Designing a minibinder against RecO

The target is the DNA repair protein RecO from Gammaproteobacteria.

Target sequence: MMRNEVLHGYMIHHRKYREKSHIVHLFTQEYGRVDGILRQTPPPQYQPIRLQATGKSELKNFTKLEILNQPVFFFGDAFFAGFYLNEIVLRLCPLEEAMPQTFEQYQLTLLQLQQLSSHENPDFHEKIAA

Starting binder, a 67-residue minibinder: MSEIAKIIARIVRLEVELVALREEGEERDRIVEDLAKRRRRVFRRVGISPGSSLEAEIERILKSIVQ

Modelled complex:
């Protein structure tokens, strides 16, 4: 049972649900994968967020969403790598089980993708030569 | 190793570790197959061919670290 539980993490997938709601799949520091209903525009993926979760079921009610950094842009290779990373977490991480080492690696990986994308300076041709 | 190759190696290591934690069975096999298709698309996109020396080297290094 979560009761206004403060969560920190990332939105990894979302879909529309009814007229003005979304089902949102999160990867969180405190509880690992958490799913819930959000009654506002969902946050972008790859952005750290904070929110509150309430509920007993595997589908929580999310409130008080806050996006914690400036927008970042993932281009080209970084975009595809990020999508693959999120699918790994979505499909392989159990619901509501904290995974602190995995979460740390997820964050490090996103930061590296962000840095690569921000420079827009691909070393693509160099890695092909191997 | 290029920057993107290093990042992809980290993602592959994470996949391998998480798969090892899942209970064996049909569900896990289906997930692994779906993720392999995704991985192949990413490799193709960034220029890492299936069976290439670069792909094999990444997998060898990751296997030795995980063991």
């Amino acid at each position: 049972m979560m009761r206004n539980e403060v969560l920190h993490g990332y939105m990894i997938h979302h879909r529309k649900y009814r007229e003005k709601s979304h089902i949102v799949h999160l990867f969180t520091q405190e509880y690992g994968r958490v799913d819930g209903i959000l009654r506002q525009t969902p946050p972008p993926q790859y952005q750290p967020i904070r929110l509150q979760a309430t509920g007993k079921s595997e589908l929580k009610n999310f409130t008080k969403l806050e996006i914690l950094n400036q927008p970042v842009f993932f281009f080209g290779d970084a975009f595809f790598a990020g999508f693959y990373l999120n699918e790994i977490v979505l499909r392989l991480c159990p619901l509501e089980e904290a995974m602190p080492q995995t979460f740390e690696q997820y964050q490090l990986t996103l930061l590296q993708l962000q840095q690569l994308s921000s420079h827009e300076n691909p070393d693509f041709h160099e890695k092909i030569a191997a | 190793m290029s920057e993107i190759a290093k990042i992809i190696a980290r993602i592959v290591r994470l996949e391998v570790e998480l798969v090892a934690l899942r209970e064996e069975g049909e569900e896990r096999d289906r997930i692994v197959e779906d993720l392999a298709k995704r991985r192949r698309r990413v490799f193709r996109r960034v220029g890492i061919s299936p069976g290439s020396s670069l792909e094999a080297e990444i997998e060898r290094i990751l296997k030795s670290i995980v063991q």

Every structure and binding outcome here is a computer prediction, not a measurement.

Does p.Arg10Met + p.Arg22Glu + p.Arg39Asn + p.Val42Ile make the binder stick better? Binder Arg10 hydrogen-bonds to target Gln105 and Gln112, Arg22 rests on target Leu92, and Arg39 and Val42 meet target Tyr84, the valine also reaching Phe80. No, predicted binding is worse. Ile42 adds target Phe83 and Asn39 keeps Tyr84, but Met10 cannot make arginine's hydrogen bonds and Glu22 only grazes Leu92. Those losses may outweigh the gain.

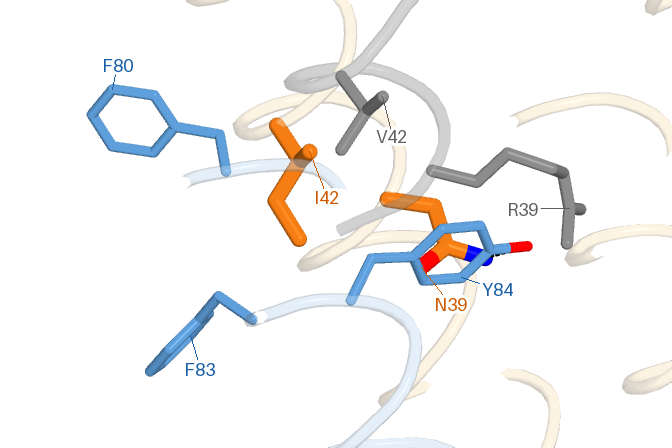
Binder p.Val42Ile and p.Arg39Asn beside target Phe80, Phe83 and Tyr84, with old side chains gray, new ones orange and target residues blue. Each close-up shows one of several predicted models, with close polar atoms joined by dashes; the text follows the consensus of the predictions, so the two can differ.

Is p.Ser2His + p.Arg38Tyr + p.Arg39Lys a better, worse or equivalent binder? Binder Ser2 has no lasting contact, Arg38 forms a salt bridge with target Glu87, and Arg39 leans on target Tyr84. A far worse binder, by prediction. The mutant cannot be placed reliably on the target, so its contacts are unknown. A rigid ring at 38 may fit poorly, but no mutation is tested alone.

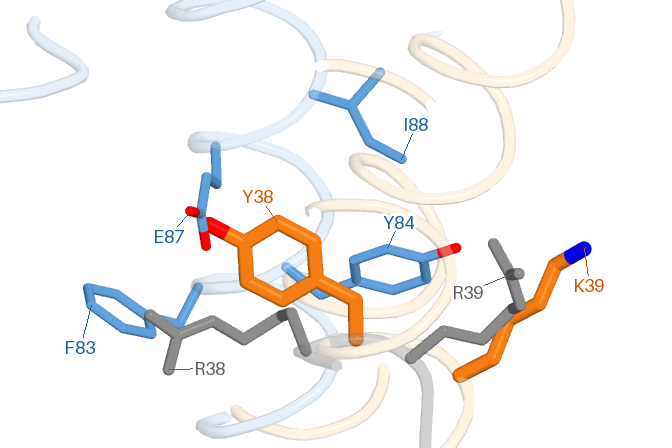
Binder p.Arg38Tyr and p.Arg39Lys laid onto the earlier pose, near target Phe83, Tyr84, Glu87 and Ile88.

Does p.Val12Ala + p.Ala56Val + p.Val66Leu leave binding unchanged? Binder Val12 brushes target Tyr84, while Ala56 and Val66, in the third helix, make no steady contact. No, predicted binding goes up, and this becomes the running best. The mutated positions gain no contacts. Elsewhere, binder Ile8 meets target Ala81 and Arg45 forms a salt bridge with target Asp77, though Ile7 loses target Leu116. The helices may be settling a little differently.

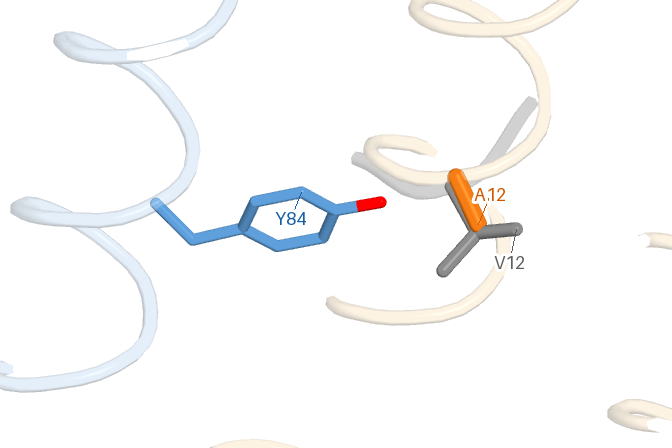
Binder p.Val12Ala beside target Tyr84.

Does p.Ala5Gln push affinity up or down? Binder Ala5 lies in the first helix, with no regular partner on the target. Up, the prediction says, and the mutation joins the running best. Gln5 has no steady partner either, so the contacts do not explain the gain.

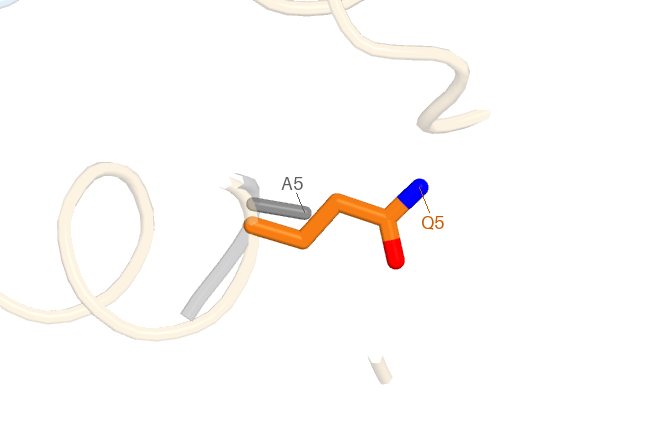
Binder p.Ala5Gln, with no target residue close enough to draw.

Is p.Ile11Leu expected to keep, gain or lose binding? Binder Ile11, in the first helix, nestles among target Ala81, Tyr84, Leu85 and Thr109. It is likely to keep it, and the running best stands. Leu11 gives up Ala81 but holds the others, and binder Arg10 gains a hydrogen bond to Thr109. Leucine is the same size as isoleucine and probably fills much the same space.

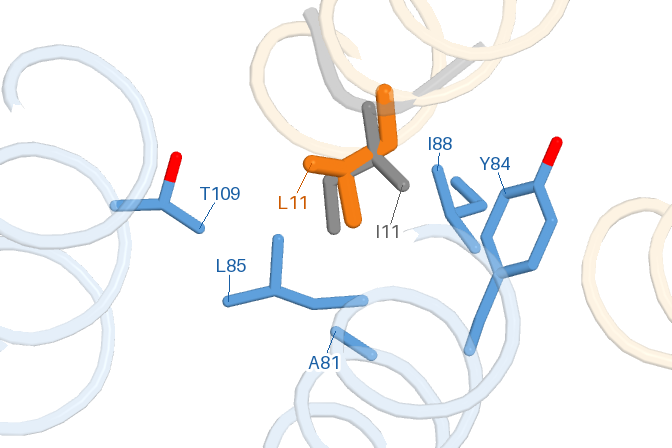
Binder p.Ile11Leu among target Ala81, Tyr84, Leu85, Ile88 and Thr109.

Would p.Ile7Lys + p.Ile11Tyr + p.Asp34Trp improve the binder's grip? Binder Ile7 lies against target Gln112 and Leu113, Ile11 fills the pocket by target Leu85, and Asp34 pairs with target Arg91. No, predicted binding is much worse, and no trustworthy arrangement of the complex emerges. A charge on a greasy patch, a large ring in the pocket and the loss of an ion pair could each contribute.

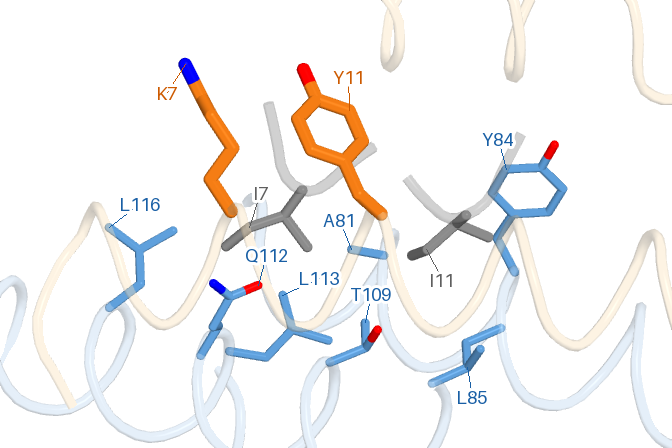
Binder p.Ile11Tyr and p.Ile7Lys laid onto the earlier pose, near target Ala81, Tyr84, Leu85, Thr109, Gln112, Leu113 and Leu116.

How does p.Asp34Glu rate: better, worse or equivalent? Binder Asp34, in the second helix, forms a salt bridge with target Arg91. Equivalent in the prediction, so it is not kept. Glu34 makes the same bridge, suggesting that the flexible arginine can accommodate an acid of either length.

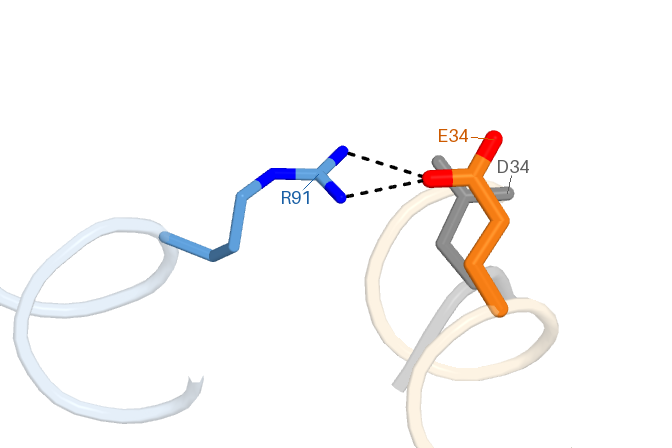
Binder p.Asp34Glu beside target Arg91.

Is binding unchanged by p.Ile4Lys + p.Leu14Ile + p.Arg38Trp + p.Arg45Tyr? Binder Ile4 touches target Asp77 and Leu116, and Leu14 touches target Ile88 and Thr102. Binder Arg38 and Arg45 form salt bridges with target Glu87 and Asp77, respectively. No, computed binding goes down. Lys4 gains bridges to target Asp77 and Glu120, and Trp38 spreads onto target Phe80. However, both arginine bridges vanish, and Ile14 trades its partners for target Gln105. The new contacts apparently cannot make up for the old.

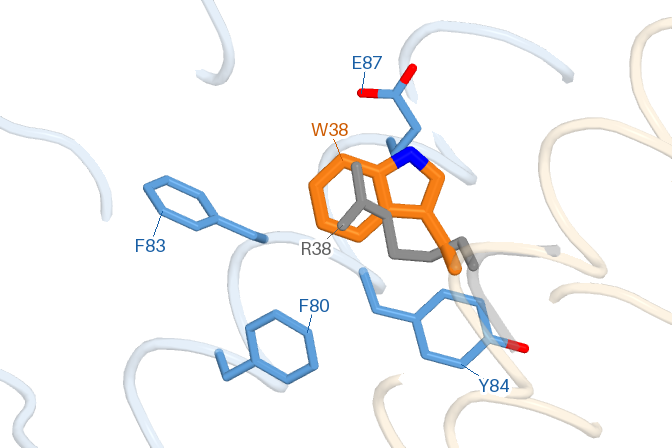
Binder p.Arg38Trp near target Phe80, Phe83, Tyr84 and Glu87.

Which way does p.Ile7Pro + p.Ile31Met + p.Val42Ile move affinity? Binder Ile7 contacts target Gln112 and Leu113, Ile31 contacts target Arg91 and Leu92, and Val42 contacts target Tyr84. Down, as modelled. Pro7 adds target Leu116 and Ile42 adds target Phe80, while Met31 loses Arg91. Proline lacks the backbone hydrogen that helps hold a helix together, so it may weaken the first helix despite its contacts.

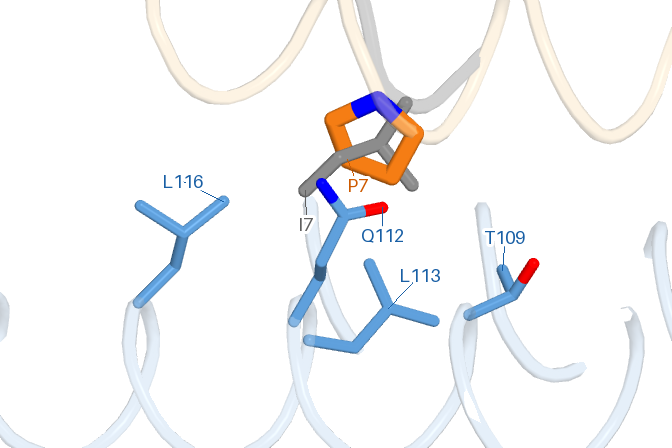
Binder p.Ile7Pro near target Thr109, Gln112, Leu113 and Leu116.

Should p.Arg10Lys + p.Ile11Glu + p.Arg22His keep, gain or lose binding? Binder Arg10 hydrogen-bonds to target Gln112, Ile11 occupies its pocket, and Arg22, in a loop, hydrogen-bonds to the backbone of target Arg91. It is predicted to keep it, leaving the running best in place. Lys10 loses its bond, His22 bonds to the backbone of target Leu92 instead, and Glu11 retains all of isoleucine's neighbours. Tolerance of an acid in so greasy a site is surprising, and hints that size matters more than polarity here.

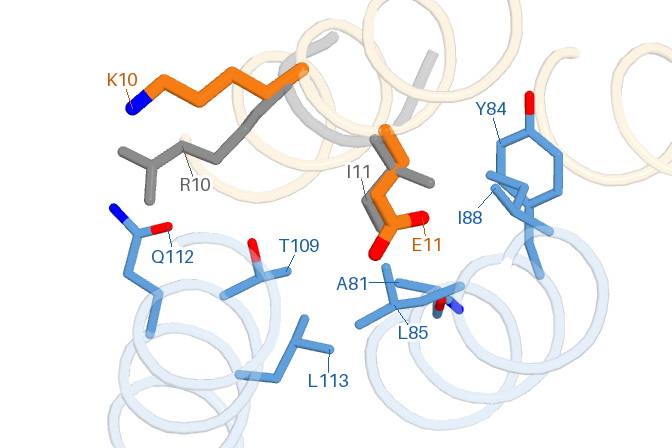
Binder p.Ile11Glu and p.Arg10Lys near target Ala81, Tyr84, Leu85, Ile88, Thr109, Gln112 and Leu113.

Does the binder hold on better with p.Ile11Trp + p.Leu14Val + p.Val46Arg? Binder Ile11 sits by target Tyr84 and Leu85, Leu14 by target Ile88 and Thr102, and Val46 by target Asp77. No, predicted binding is far worse. Trp11 reaches as far as target Val89 and Tyr106 and hydrogen-bonds to Thr109, but Val14 hardly reaches its partners and Arg46 shifts to target Phe79. The large ring may disturb the neighbouring fit, as binder Leu35 also loses Ile88.

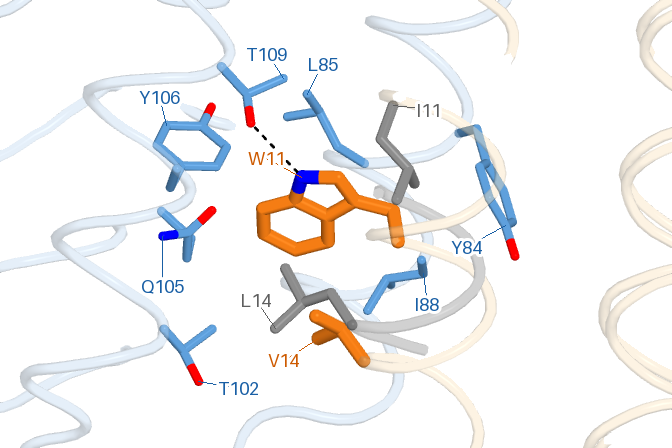
Binder p.Ile11Trp and p.Leu14Val among target Tyr84, Leu85, Ile88, Thr102, Gln105, Tyr106 and Thr109.

Does p.Gly25Asp give a better, worse or equivalent binder? Binder Gly25 sits in a loop and makes no sustained contact with the target. An equivalent one, by prediction, and it is not carried forward. Asp25 also stays clear of the target, which probably leaves its charge in water.

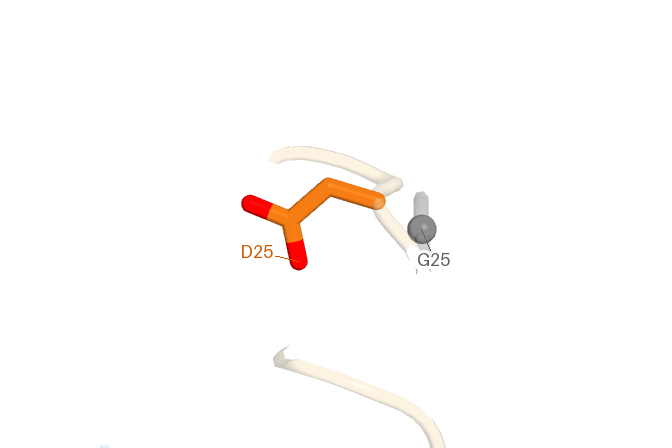
Binder p.Gly25Asp, with no target residue near enough to show.

Does binding stay the same with p.Ile7Tyr + p.Ala12Leu + p.Arg45Tyr? Binder Ile7 meets target Gln112 and Leu113, Ala12 skims target Tyr84, and Arg45 pairs with target Asp77 while resting on Phe80. No, predicted binding falls sharply. Tyr7 adds target Leu116 and Leu12 presses on Tyr84, but Tyr45 loses the salt bridge and binder Ile8 leaves target Ala81. Extra bulk may be shifting the first helix.

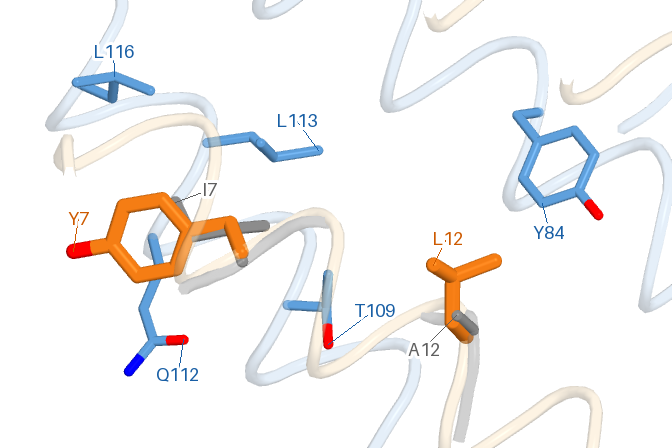
Binder p.Ile7Tyr and p.Ala12Leu near target Tyr84, Thr109, Gln112, Leu113 and Leu116.

Does affinity rise or fall with p.Ile7Leu + p.Ile8Leu + p.Ile11Trp + p.Glu15Tyr? Along the binder's first helix, Ile7 touches target Gln112 and Leu113, Ile8 touches target Ala81, Ile11 fills its pocket, and Glu15 hydrogen-bonds to target Tyr84. It falls steeply in the prediction. Leu7 keeps its partners, but Leu8 slips from Ala81, Tyr15 loses the hydrogen bond, and Trp11 abandons Ala81 and Tyr84 as it reaches toward target Tyr106. Every mutant with a ring at 11 has fared badly, which suggests crowding, though each carries other mutations.

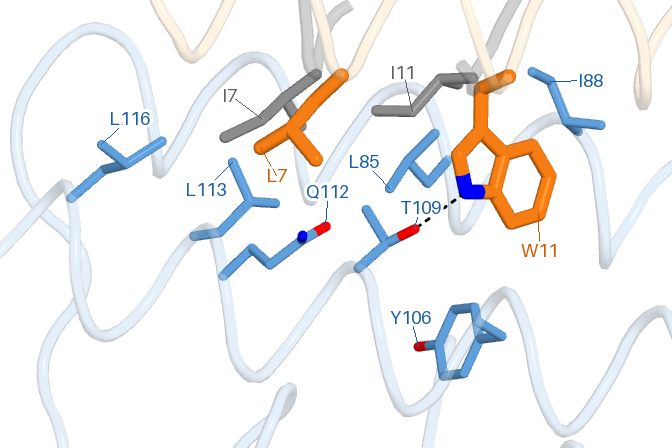
Binder p.Ile11Trp and p.Ile7Leu near target Leu85, Ile88, Tyr106, Thr109, Gln112, Leu113 and Leu116.

Is p.Ile4Met + p.Leu21Asn + p.Arg22His + p.Leu35Glu likely to keep, gain or lose binding? Binder Ile4 contacts target Asp77 and Leu116, Leu21 grazes target Met99, Arg22 bonds to the backbone of target Arg91, and Leu35 covers target Glu87, Ile88 and Leu92. It is expected to lose a great deal. Met4 adds target Ala78, Asn21 stays marginal, and His22 rests on Leu92 without a hydrogen bond. Glu35 takes Arg91 from binder Asp34, while binder Ile31 loses its contacts. An acid at 35 plausibly disrupts this hydrophobic cluster.

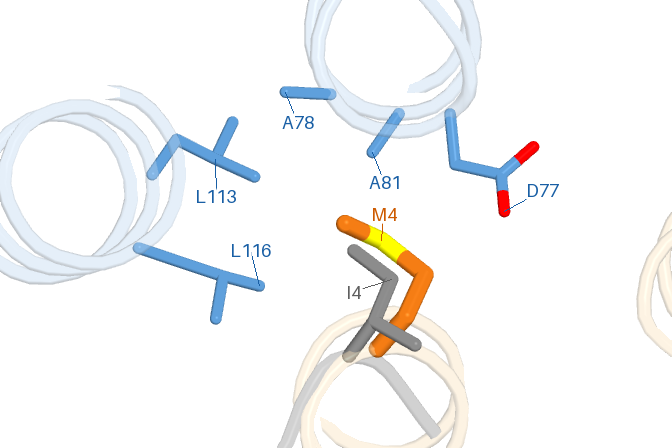
Binder p.Ile4Met near target Asp77, Ala78, Ala81, Leu113 and Leu116.

Does p.Ile4Met + p.Arg10Phe + p.Leu18Tyr + p.Ile31Leu tighten binding? Binder Ile4 lies on target Asp77 and Leu116, Arg10 bonds to target Gln112, Leu18 touches target Leu92 and Cys93, and Ile31 touches target Arg91 and Leu92. No, binding is predicted to weaken. Met4 broadens its contacts and Leu31 keeps the old ones, but Phe10 offers no hydrogen bond. Tyr18 extends to target Ile88 and Thr102 as binder Leu14 and Leu35 lose Ile88, so the ring may be displacing its neighbours.

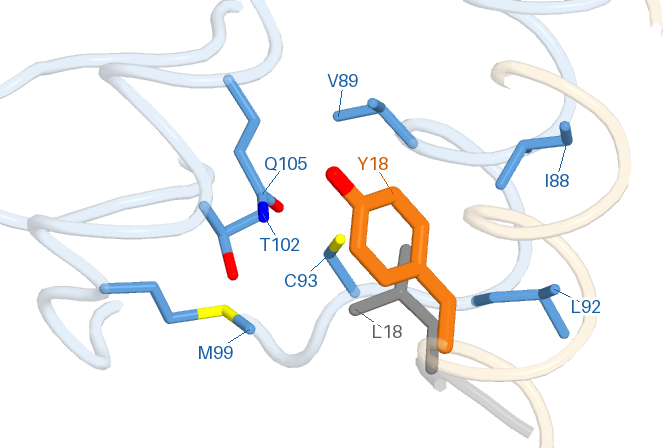
Binder p.Leu18Tyr among target Ile88, Val89, Leu92, Cys93, Met99, Thr102 and Gln105.

Is p.Glu15Asp + p.Arg22Val + p.Asp34Glu better, worse or equivalent? Binder Glu15 hydrogen-bonds to target Tyr84, while Arg22 and Asp34 engage the backbone and side chain of target Arg91, respectively. Equivalent, as computed, so the running best stays. Asp15 keeps the hydrogen bond, Glu34 keeps the salt bridge, and Val22 settles against target Leu92. The acids appear interchangeable, and the backbone bond from 22 seems dispensable.

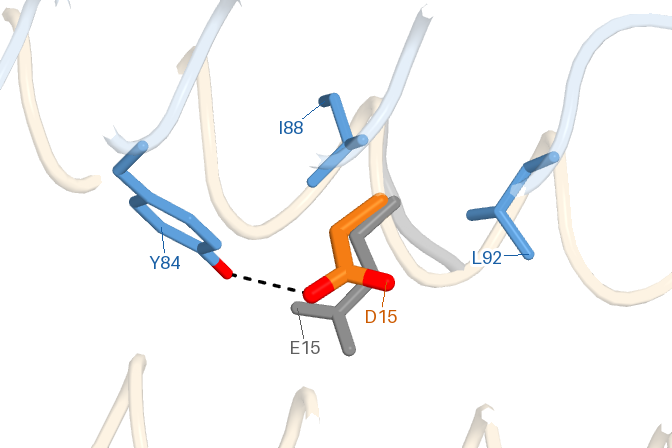
Binder p.Glu15Asp near target Tyr84, Ile88 and Leu92.

Does p.Ile8Val + p.Ile11Leu + p.Lys37Glu + p.Arg38Leu leave binding where it was? Binder Ile8 and Ile11 share target Ala81, Lys37 has no steady partner, and Arg38 lies across target Phe83 and Tyr84 while pairing with Glu87. No, predicted binding goes up, making this the running best. Leu38 keeps those neighbours without the salt bridge, Val8 and Leu11 ease away from Ala81, and Glu37 stays free. Binder Arg10 adds a hydrogen bond to target Thr109. Leucine may suit the aromatic surface by 38, but credit cannot be assigned, and p.Ile11Leu alone made little difference.

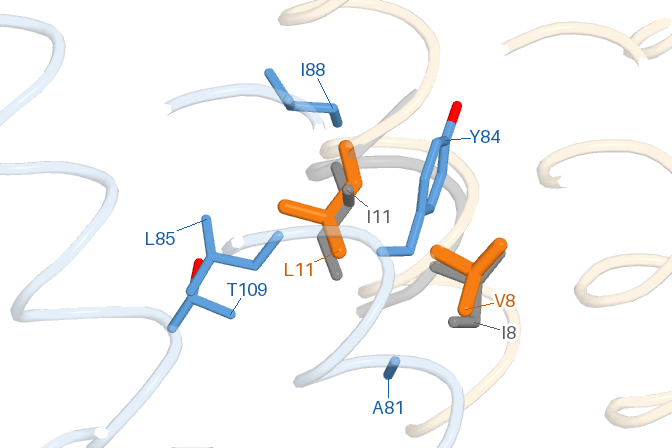
Binder p.Ile11Leu and p.Ile8Val near target Ala81, Tyr84, Leu85, Ile88 and Thr109.

Does p.Arg10His + p.Leu18Phe + p.Leu38Gln send affinity up or down? Binder Arg10 hydrogen-bonds to target Thr109 and Gln112, Leu18 rests on target Leu92, and Leu38 covers target Phe83, Tyr84 and Glu87. Down, according to the prediction. His10 loses the bonds and Gln38 leaves the aromatic rings, both plausible costs. Phe18 spreads to target Cys93, Met99 and Thr102, but binder Leu14 loses Thr102, again suggesting that a ring at 18 competes with its neighbours.

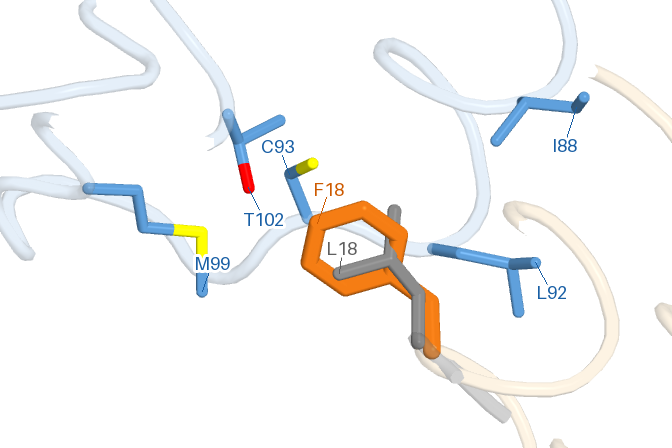
Binder p.Leu18Phe among target Ile88, Leu92, Cys93, Met99 and Thr102.

The best design overall carries p.Ala5Gln + p.Ile8Val + p.Ile11Leu + p.Val12Ala + p.Lys37Glu + p.Arg38Leu + p.Ala56Val + p.Val66Leu. It is predicted to bind far better than the start, and its interface is modelled with confidence.

Final binder: MSEIQKIVARLARLEVELVALREEGEERDRIVEDLAELRRRVFRRVGISPGSSLEVEIERILKSILQ

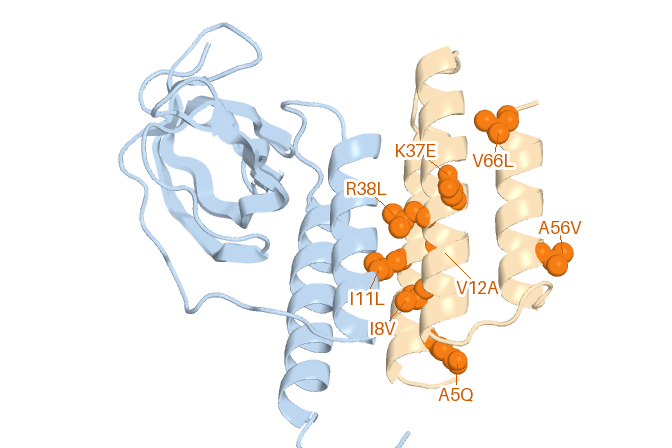
The final complex, with the target pale blue, the binder pale orange and the side chains that differ from the start as orange spheres.

The predictions favor a binder that lays medium-sized aliphatic side chains from two helices against RecO. In the first helix, Ile4 and Ile7 cover target Leu116 and Leu113, leucine or isoleucine at 11 fits among target Tyr84, Leu85 and Thr109, and Leu14, Leu18 and Val19 cover target Ile88 and Leu92. In the second, Ile31 and Leu35 close around target Leu92, while Leu38 and Val42 meet the rings of target Phe80, Phe83 and Tyr84.

Around this core, the predictions favor an acid at binder 15 for target Tyr84, an acid at 34 for target Arg91, arginine at 45 for target Asp77, and arginine at 10 for target Thr109 and Gln112, though a mutant with lysine there holds level. Position 22 accepts several side chains, and the salt bridge from 38 can be spared.

They disfavor aromatic rings at binder 7, 10, 11, 15, 18, 38 and 45, proline or lysine at 7, β-branched residues at 14 and an acid at 35. These warnings all come from combined mutations, so the blame on any one is uncertain. Touching more of the target is no guide in itself: the mutants with improved predicted binding have smaller side chains at the interface or changes away from it.